Researcher: What chemical problem does this site on the bacterial methylated-DNA--[protein]-cysteine S-methyltransferase pose for a 90-residue minibinder?

The target sequence is: MRLAYETGFGTGWVVFEGDTILETVLPGGSTPDTPICTDPPPEVEMLTACLDRYFGGDPNAWKPDQELVDRAHTPFLRAVYRVVSAIPPGHVMSYGEVAAAAGSPGAARAVGQAMARNRFAPIIPCHRVVPASGGIGRYGGGPDLKRAMLDMEAAGG

The starting design is: DEKELERLYEELEERLMKLFKEASKKYGGDPPPPIFVKYLKQNFKDMYEEAKKDGEKSFNDLLRFFETIRRILLRMFKADRERRRRRRRR

Predicted structure:
Amino acid sequence: MRLAYETGFGTGWVVFEGDTILETVLPGGSTPDTPICTDPPPEVEMLTACLDRYFGGDPNAWKPDQELVDRAHTPFLRAVYRVVSAIPPGHVMSYGEVAAAAGSPGAARAVGQAMARNRFAPIIPCHRVVPASGGIGRYGGGPDLKRAMLDMEAAGG
Amino acid sequence: DEKELERLYEELEERLMKLFKEASKKYGGDPPPPIFVKYLKQNFKDMYEEAKKDGEKSFNDLLRFFETIRRILLRMFKADRERRRRRRRR
Repeated sequence: MRLAYETGFGTGWVVFEGDTILETVLPGGSTPDTPICTDPPPEVEMLTACLDRYFGGDPNAWKPDQELVDRAHTPFLRAVYRVVSAIPPGHVMSYGEVAAAAGSPGAARAVGQAMARNRFAPIIPCHRVVPASGGIGRYGGGPDLKRAMLDMEAAGG
Repeated sequence: DEKELERLYEELEERLMKLFKEASKKYGGDPPPPIFVKYLKQNFKDMYEEAKKDGEKSFNDLLRFFETIRRILLRMFKADRERRRRRRRR
């Protein structure tokens, strides 16, 4: 099942089965190959409303979600997503800083791979991880969306 | 020596909590977000459990963890203080 949320950056989606969130799709992402939901469970409806508020300019629309972090398949991924989920809006960390805080200093490249694999953007806020050299870095929703999200968080925090 | 490793873990955990308090006090009195403290302590516990298996390598990783957390905390609190100052002057 999928449920849409509409933003100035395009349509995003929450993908779910029963009461279980399977994935969140950033605005402008590919439409999931799943049926549209017409009667969403309360948890899915609430998450979708939080995403609407976030992309409407509220950087504090949701709280960190430990259950999504705990679904990561390896201890390394869970540690990385804990660090990332703890980055407050208006702040960033470098890939190397995330690696060290996850207990694996020197693993910045693997952190980058973990950011590319994030199924729950922006709930797990990988857009807050940037290169130490400066610049915006890569992002599943594209660099323009990442820049807009970071600018909104810095302005409204 | 597991007893020595446990003592070092407890000492480092105390130093981590002290870092959180000192950074908060220095830059405006706001405590670190509770989720930040919770998740970093959980990662620190996981590093300790790994250190029981392979002590020497893990100690260097713990030192890198502490220095990184110290830098991040000071940077975050300093930025928040500057933001509050600018908003008050407008």

Modeller: The binder has to cover small nonpolar side chains while accommodating charged groups and exposed backbone among them. Its second helix lies against target Gln66, Ala79 and Arg82, and its third against target His91, Met93 and Glu97. Every structure and binding change here is computed rather than measured.

Researcher: Each round edits the best design so far. To begin, rate asparagine 43 to alanine as positive, negative or null for affinity.

Modeller: Strongly negative, the prediction says. Binder Asn43 hydrogen-bonds to target Arg82 and to the backbone of target Ala79 and Ala101. Alanine has no amide to make those bonds, which may be why the variant cannot be placed reliably on the target.

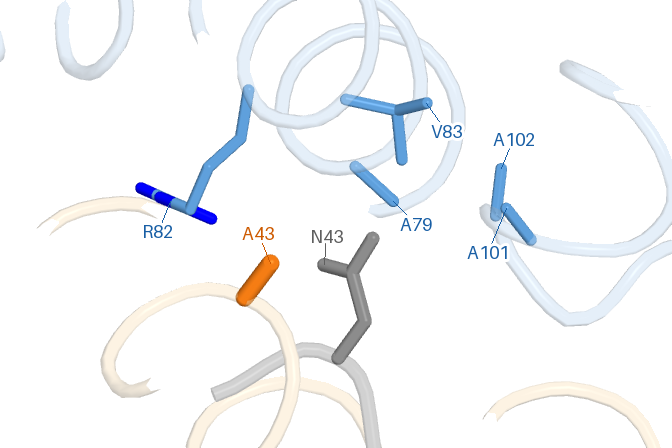
Asparagine 43 to alanine, with the old side chain gray, the new one orange, and target residues including Ala79, Arg82 and Ala101 blue. Throughout, dashed lines are the polar contacts of just the one model drawn; the text counts only contacts that most of the models share.

Researcher: Is the variant with lysine 38 to tyrosine and arginine 64 to proline a stronger binder?

Modeller: No, it is predicted to be weaker. Binder Tyr38 keeps the hydrogen bond to target Gln66, but Pro64 loses arginine's contact with target Pro105. The binder shifts, and its Asn43 loses a backbone bond. Proline may distort the third helix, though the edits are not separated.

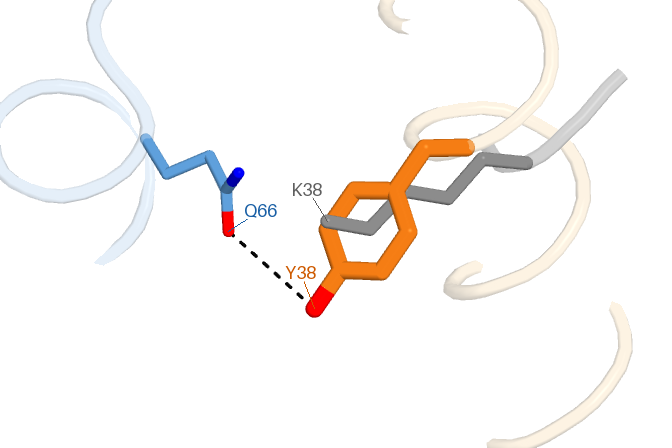
Lysine 38 to tyrosine, beside target Gln66.

Researcher: How does aspartate 80 to asparagine alter the way the binder recognises the target?

Modeller: Predicted recognition is essentially unchanged. Both side chains hydrogen-bond to target His91, suggesting that this contact needs no negative charge. The binder keeps Asp80.

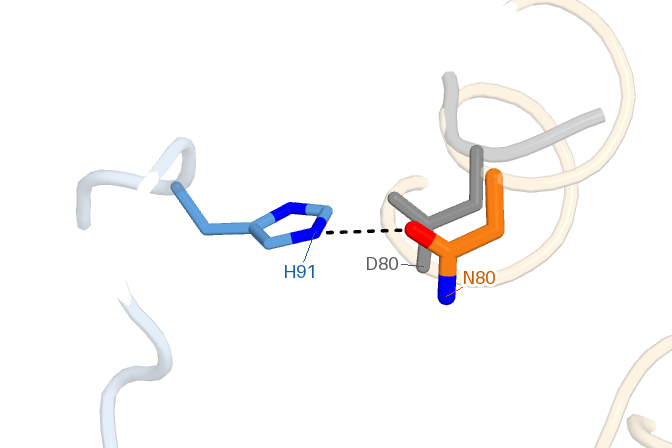
Aspartate 80 to asparagine, beside target His91.

Researcher: Evaluate phenylalanine 65 to asparagine with arginine 83 to glutamate: better binder, worse or equivalent?

Modeller: A far worse binder, as modelled, with no dependable bound arrangement. Binder Phe65 rests against target Ala101, while binder Arg83 only skims the target around Gly90 and Glu153. Losing the ring or bringing like charges together could each hurt, but neither is isolated.

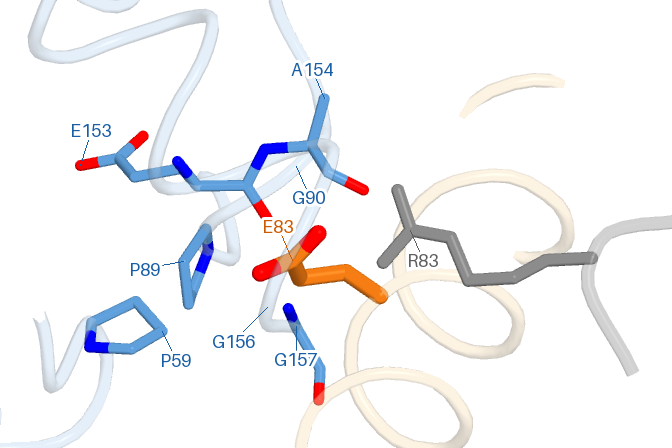
Arginine 83 to glutamate, laid onto the earlier design's pose near target Gly90, Glu153 and Ala154.

Researcher: What does leucine 40 to methionine do to binding?

Modeller: It strengthens predicted binding. Leu40, on the binder's second helix, only grazes target Val83 and Ala101, whereas methionine settles against Val83. Its longer, flexible side chain probably reaches nonpolar surface that branched leucine cannot. Met40 is carried forward.

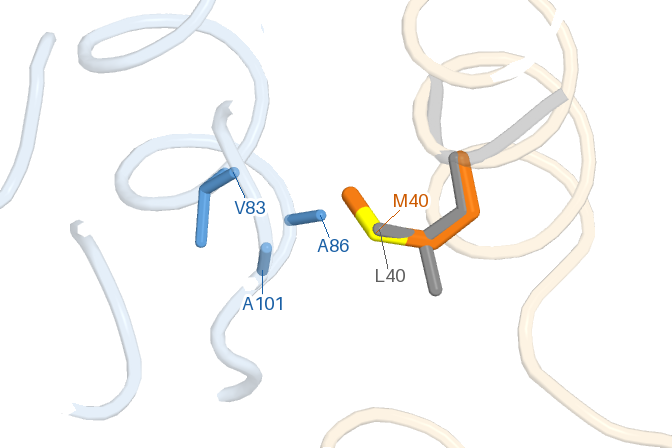
Leucine 40 to methionine, with target Val83, Ala86 and Ala101.

Researcher: Rate tyrosine 39 to isoleucine together with asparagine 43 to alanine for affinity.

Modeller: Strongly negative, by the computation. Binder Tyr39 spans target Gln66, Arg82 and Ser85, while isoleucine meets Arg82 and Ala86. Binder Ala43 makes none of asparagine's hydrogen bonds, and binder Lys38 and Gln42 lose theirs too. The alanine is damaging alone, so isoleucine's share is unclear.

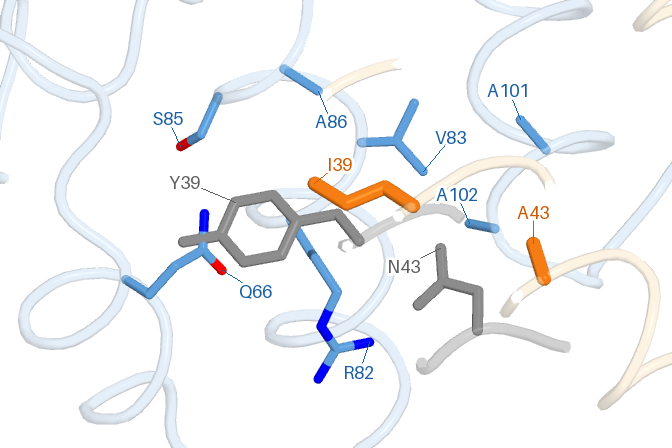
Tyrosine 39 to isoleucine and asparagine 43 to alanine, near target Gln66, Arg82 and Ala101.

Researcher: Is the glutamine 42 to aspartate variant stronger than the best design so far?

Modeller: No, it is predicted to be about equivalent. Binder Asp42 still lies against target Arg82 but lacks glutamine's hydrogen bond to it, and neighbouring contacts with target Gln66 and Ser85 lapse. These may matter little, or charge attraction may compensate. Gln42 stays.

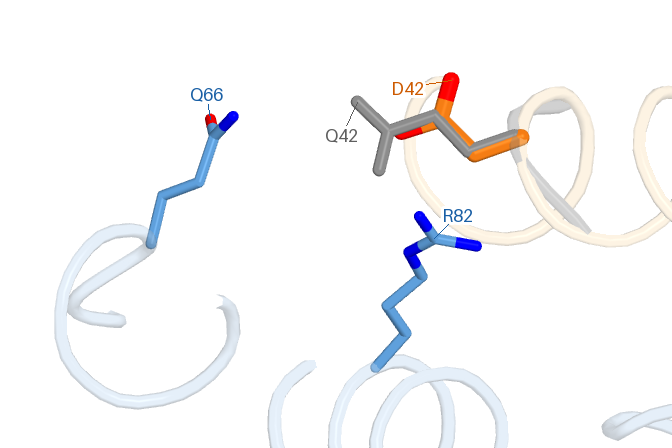
Glutamine 42 to aspartate, with target Gln66 and Arg82.

Researcher: How does asparagine 43 to methionine alter recognition?

Modeller: Modelled recognition worsens greatly. Methionine touches target Ala79 and Ala102, but asparagine's hydrogen bonds vanish, and other losses include the salt bridge from binder Arg71 to target Glu97. Nonpolar contact apparently cannot replace an amide that pairs with the target's backbone.

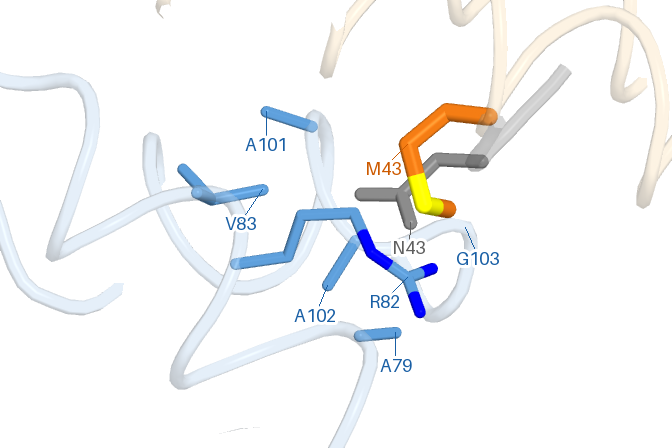
Asparagine 43 to methionine, near target Ala79, Arg82 and Ala102.

Researcher: Evaluate tyrosine 39 to isoleucine with asparagine 43 to isoleucine.

Modeller: A far worse binder is expected. Binder Ile39 contacts only target Ala86, and Ile43 leans on target Arg82 without hydrogen bonding. New contacts with target Pro88 do not make up the difference. This fits a need for polar chemistry at position 43, though both edits may contribute.

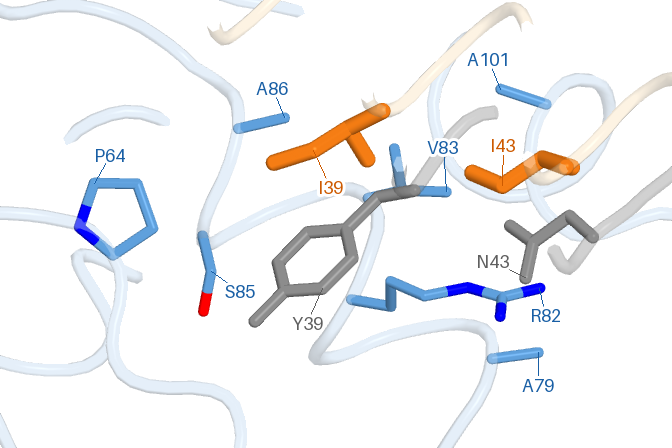
Asparagine 43 to isoleucine and tyrosine 39 to isoleucine, near target Ala79, Arg82 and Ala86.

Researcher: What do tyrosine 9 to leucine and isoleucine 72 to valine do to binding?

Modeller: Together they strengthen computed binding, and both are carried forward. Position 9, in the binder's first helix, has no persistent target contact with either side chain. Binder Val72 sits against target Met93 and Glu97, just as isoleucine does. The contacts do not explain the gain, and neither edit can take the credit alone.

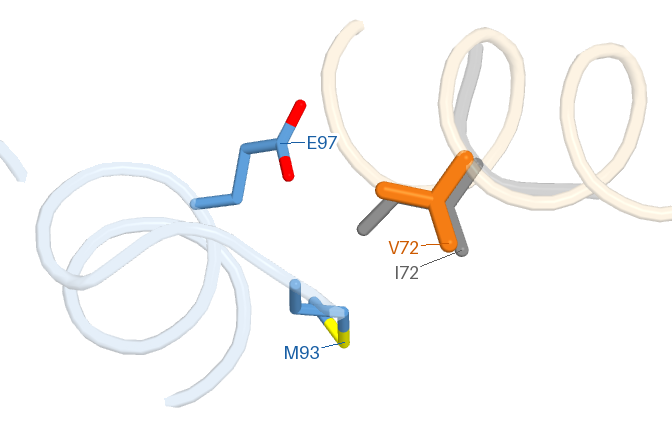
Isoleucine 72 to valine, with target Met93 and Glu97.

Researcher: Rate arginine 75 to isoleucine: positive, negative or null?

Modeller: Negative for predicted affinity, by a wide margin. From the third helix, binder Arg75 forms a salt bridge with target Glu97 and a hydrogen bond to the backbone of target Val92. Isoleucine can make neither and hardly reaches Glu97. Binder Arg71 and Asp80 also lose their polar contacts, so Arg75 may steady this whole stretch.

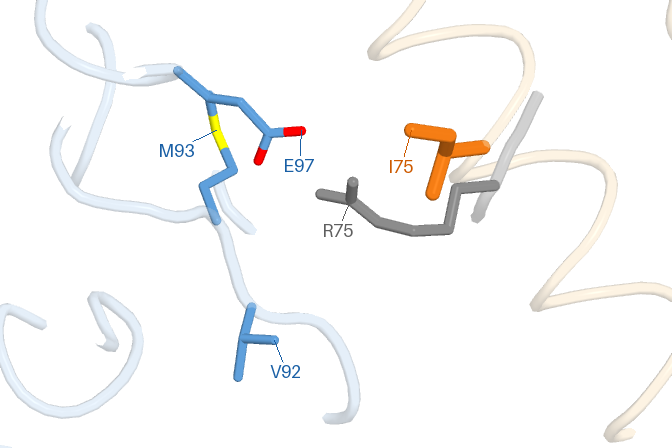
Arginine 75 to isoleucine, with target Val92, Met93 and Glu97.

Researcher: Does isoleucine 69 to tyrosine with arginine 75 to glutamate give a stronger binder?

Modeller: No, a much weaker one in the prediction. Binder Tyr69 makes fuller contact with target Ala101 than isoleucine does, but Glu75 has no lasting hold on the target. Losing arginine's bonds and placing a negative charge near target Glu97 plausibly outweighs anything the tyrosine offers.

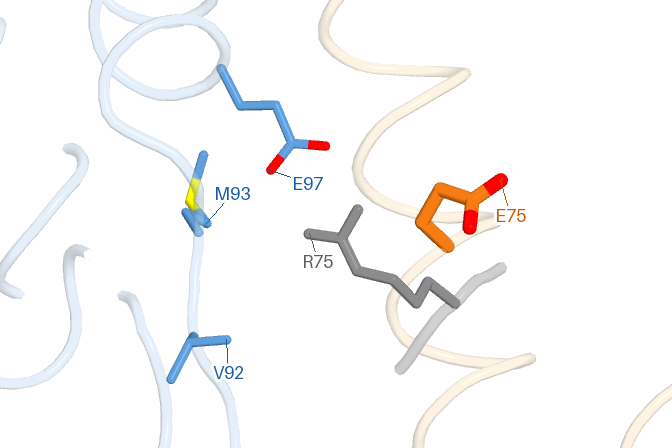
Arginine 75 to glutamate, with target Val92, Met93 and Glu97.

Researcher: How does lysine 38 to glutamate alter recognition?

Modeller: Recognition is about the same, as modelled. The hydrogen bond to target Gln66 disappears, as does binder Tyr39's contact with target Ser85. Tolerance of a charge reversal suggests that the lysine's bond contributes little. The binder keeps Lys38.

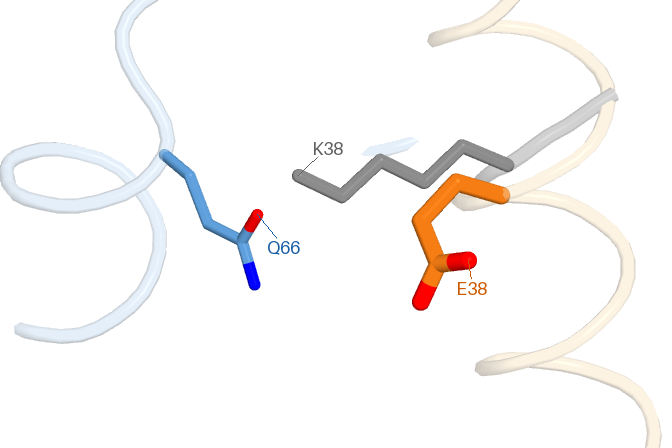
Lysine 38 to glutamate, beside target Gln66.

Researcher: Evaluate isoleucine 35 to valine with aspartate 80 to isoleucine.

Modeller: A worse binder, by prediction. Binder Val35 keeps the contact with target Pro64 and adds Ala86. Binder Ile80 rests on target His91 but cannot hydrogen-bond to it. That missing bond is a plausible cause, although the edits come as a pair.

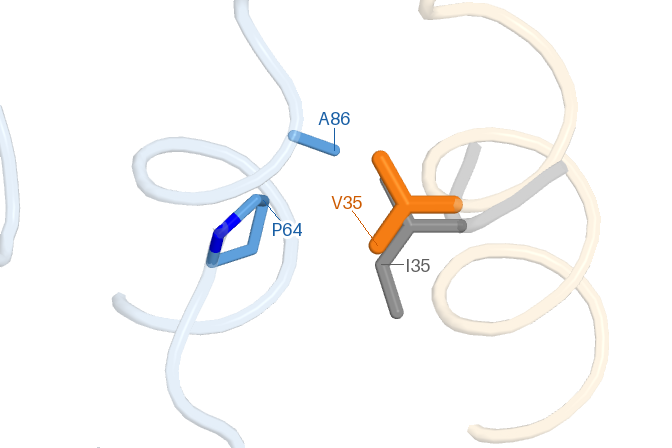
Isoleucine 35 to valine, with target Pro64 and Ala86.

Researcher: What do asparagine 43 to alanine and methionine 76 to phenylalanine do to binding?

Modeller: They sharply weaken predicted binding. Binder Phe76 retains methionine's contacts with target Pro88 and His91 and adds Met93, but Ala43 merely brushes target Ala101. The loss of asparagine's hydrogen bonds probably dominates, leaving the value of phenylalanine unknown.

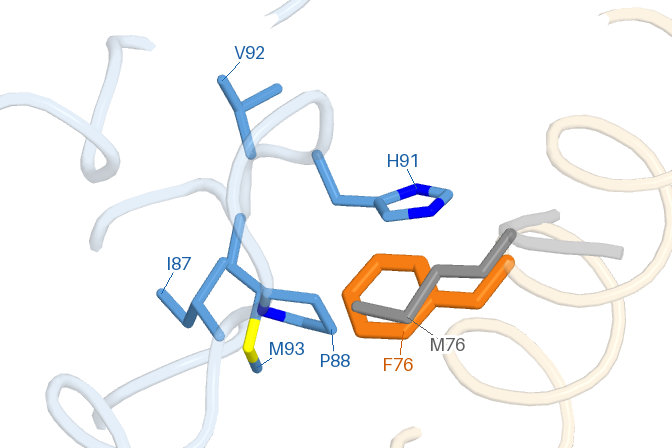
Methionine 76 to phenylalanine, near target Pro88, His91 and Met93.

Researcher: Rate lysine 38 to glutamate combined with arginine 75 to methionine.

Modeller: Strongly negative for expected affinity. Binder Glu38 lets go of target Gln66, and Met75 lies against target Met93 without arginine's bonds to Val92 and Glu97. Binder Asp80 also loses its hydrogen bond. Since Glu38 alone changes little, methionine is the likely cause: it offers length but no charge or side-chain hydrogen-bond donor.

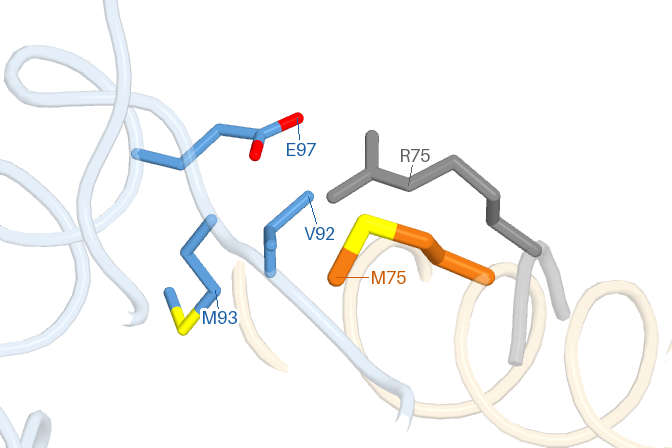
Arginine 75 to methionine, with target Val92, Met93 and Glu97.

Researcher: Is the aspartate 80 to glutamate variant a stronger binder?

Modeller: No, it is computed to be weaker. Glutamate keeps the charge, but the hydrogen bond to target His91 fades to a glancing contact. Because asparagine is tolerated here, the extra methylene probably puts the polar group out of position.

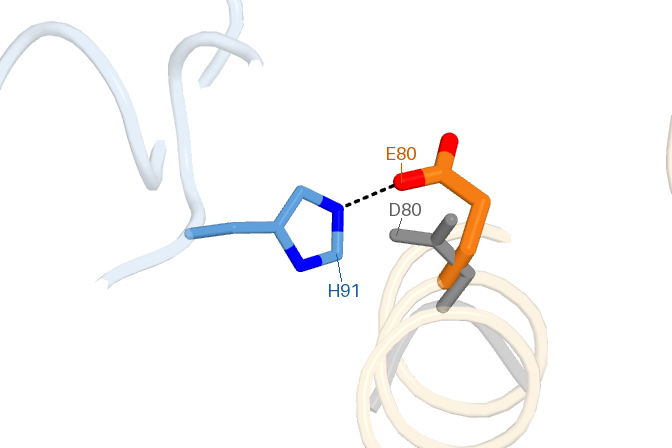
Aspartate 80 to glutamate, beside target His91.

Researcher: How does tyrosine 39 to glutamate alter recognition?

Modeller: Predicted recognition becomes far worse. Binder Glu39 gains a salt bridge with target Arg82 and touches Ala86, but gives up the ring's contacts with Gln66 and Ser85. Binder Lys38 and Gln42 lose hydrogen bonds, and Asn43 loses its bond to the backbone of target Ala79. The broad ring seems to support its neighbours in a way that a charge pair cannot.

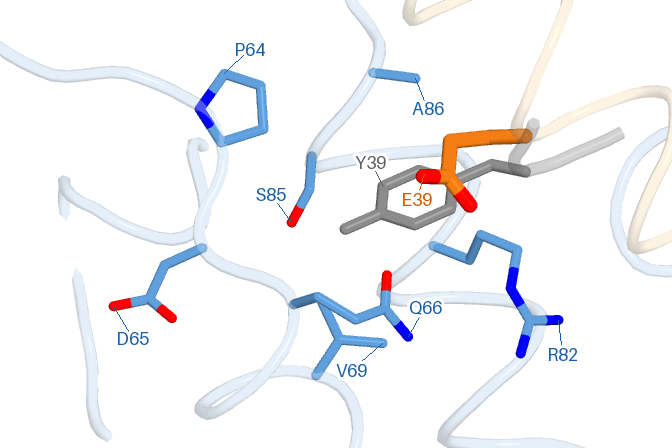
Tyrosine 39 to glutamate, near target Gln66, Arg82 and Ser85.

Researcher: Which design comes out best overall?

Modeller: The one carrying leucine 40 to methionine, tyrosine 9 to leucine and isoleucine 72 to valine. It is predicted to bind far better than the starting design, and its interface is modelled with confidence.

Its sequence is: DEKELERLLEELEERLMKLFKEASKKYGGDPPPPIFVKYMKQNFKDMYEEAKKDGEKSFNDLLRFFETIRRVLLRMFKADRERRRRRRRR

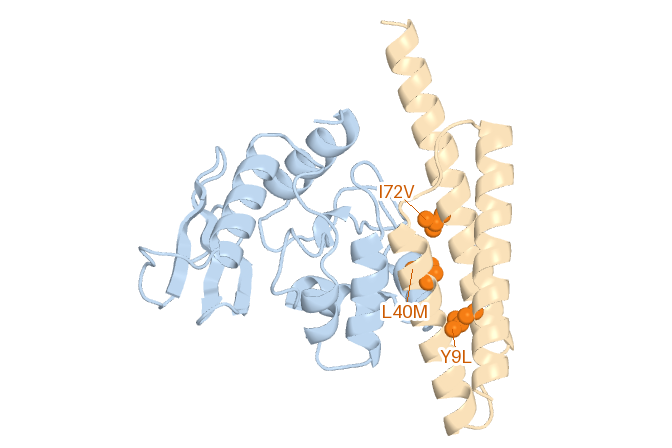
The whole final complex, with the target pale blue, the binder pale orange, and the changed side chains Leu9, Met40 and Val72 as orange spheres.

Researcher: What does this target want from a binder?

Modeller: On the binder's second helix, the predictions favor an amide at Asn43 to bond with the target's backbone and Arg82, a broad ring at Tyr39, and flexible nonpolar reach at Met40 toward target Val83. Binder positions 38 and 42 are more forgiving, each accepting an acidic side chain.

On the third helix, they favor Arg75, which joins target Glu97 and the backbone of target Val92, and a short polar side chain at position 80, aspartate or asparagine, for target His91. Binder Leu9 and Val72 are supported only as a pair.

They argue against nonpolar replacements at binder positions 43 and 75 and against glutamate at 39 or 80. Paired edits also cast doubt on proline at 64, glutamate at 75, and replacing Phe65 and Arg83 together. Above all, they favor adding nonpolar contact while keeping the hydrogen bonds to the target's backbone intact.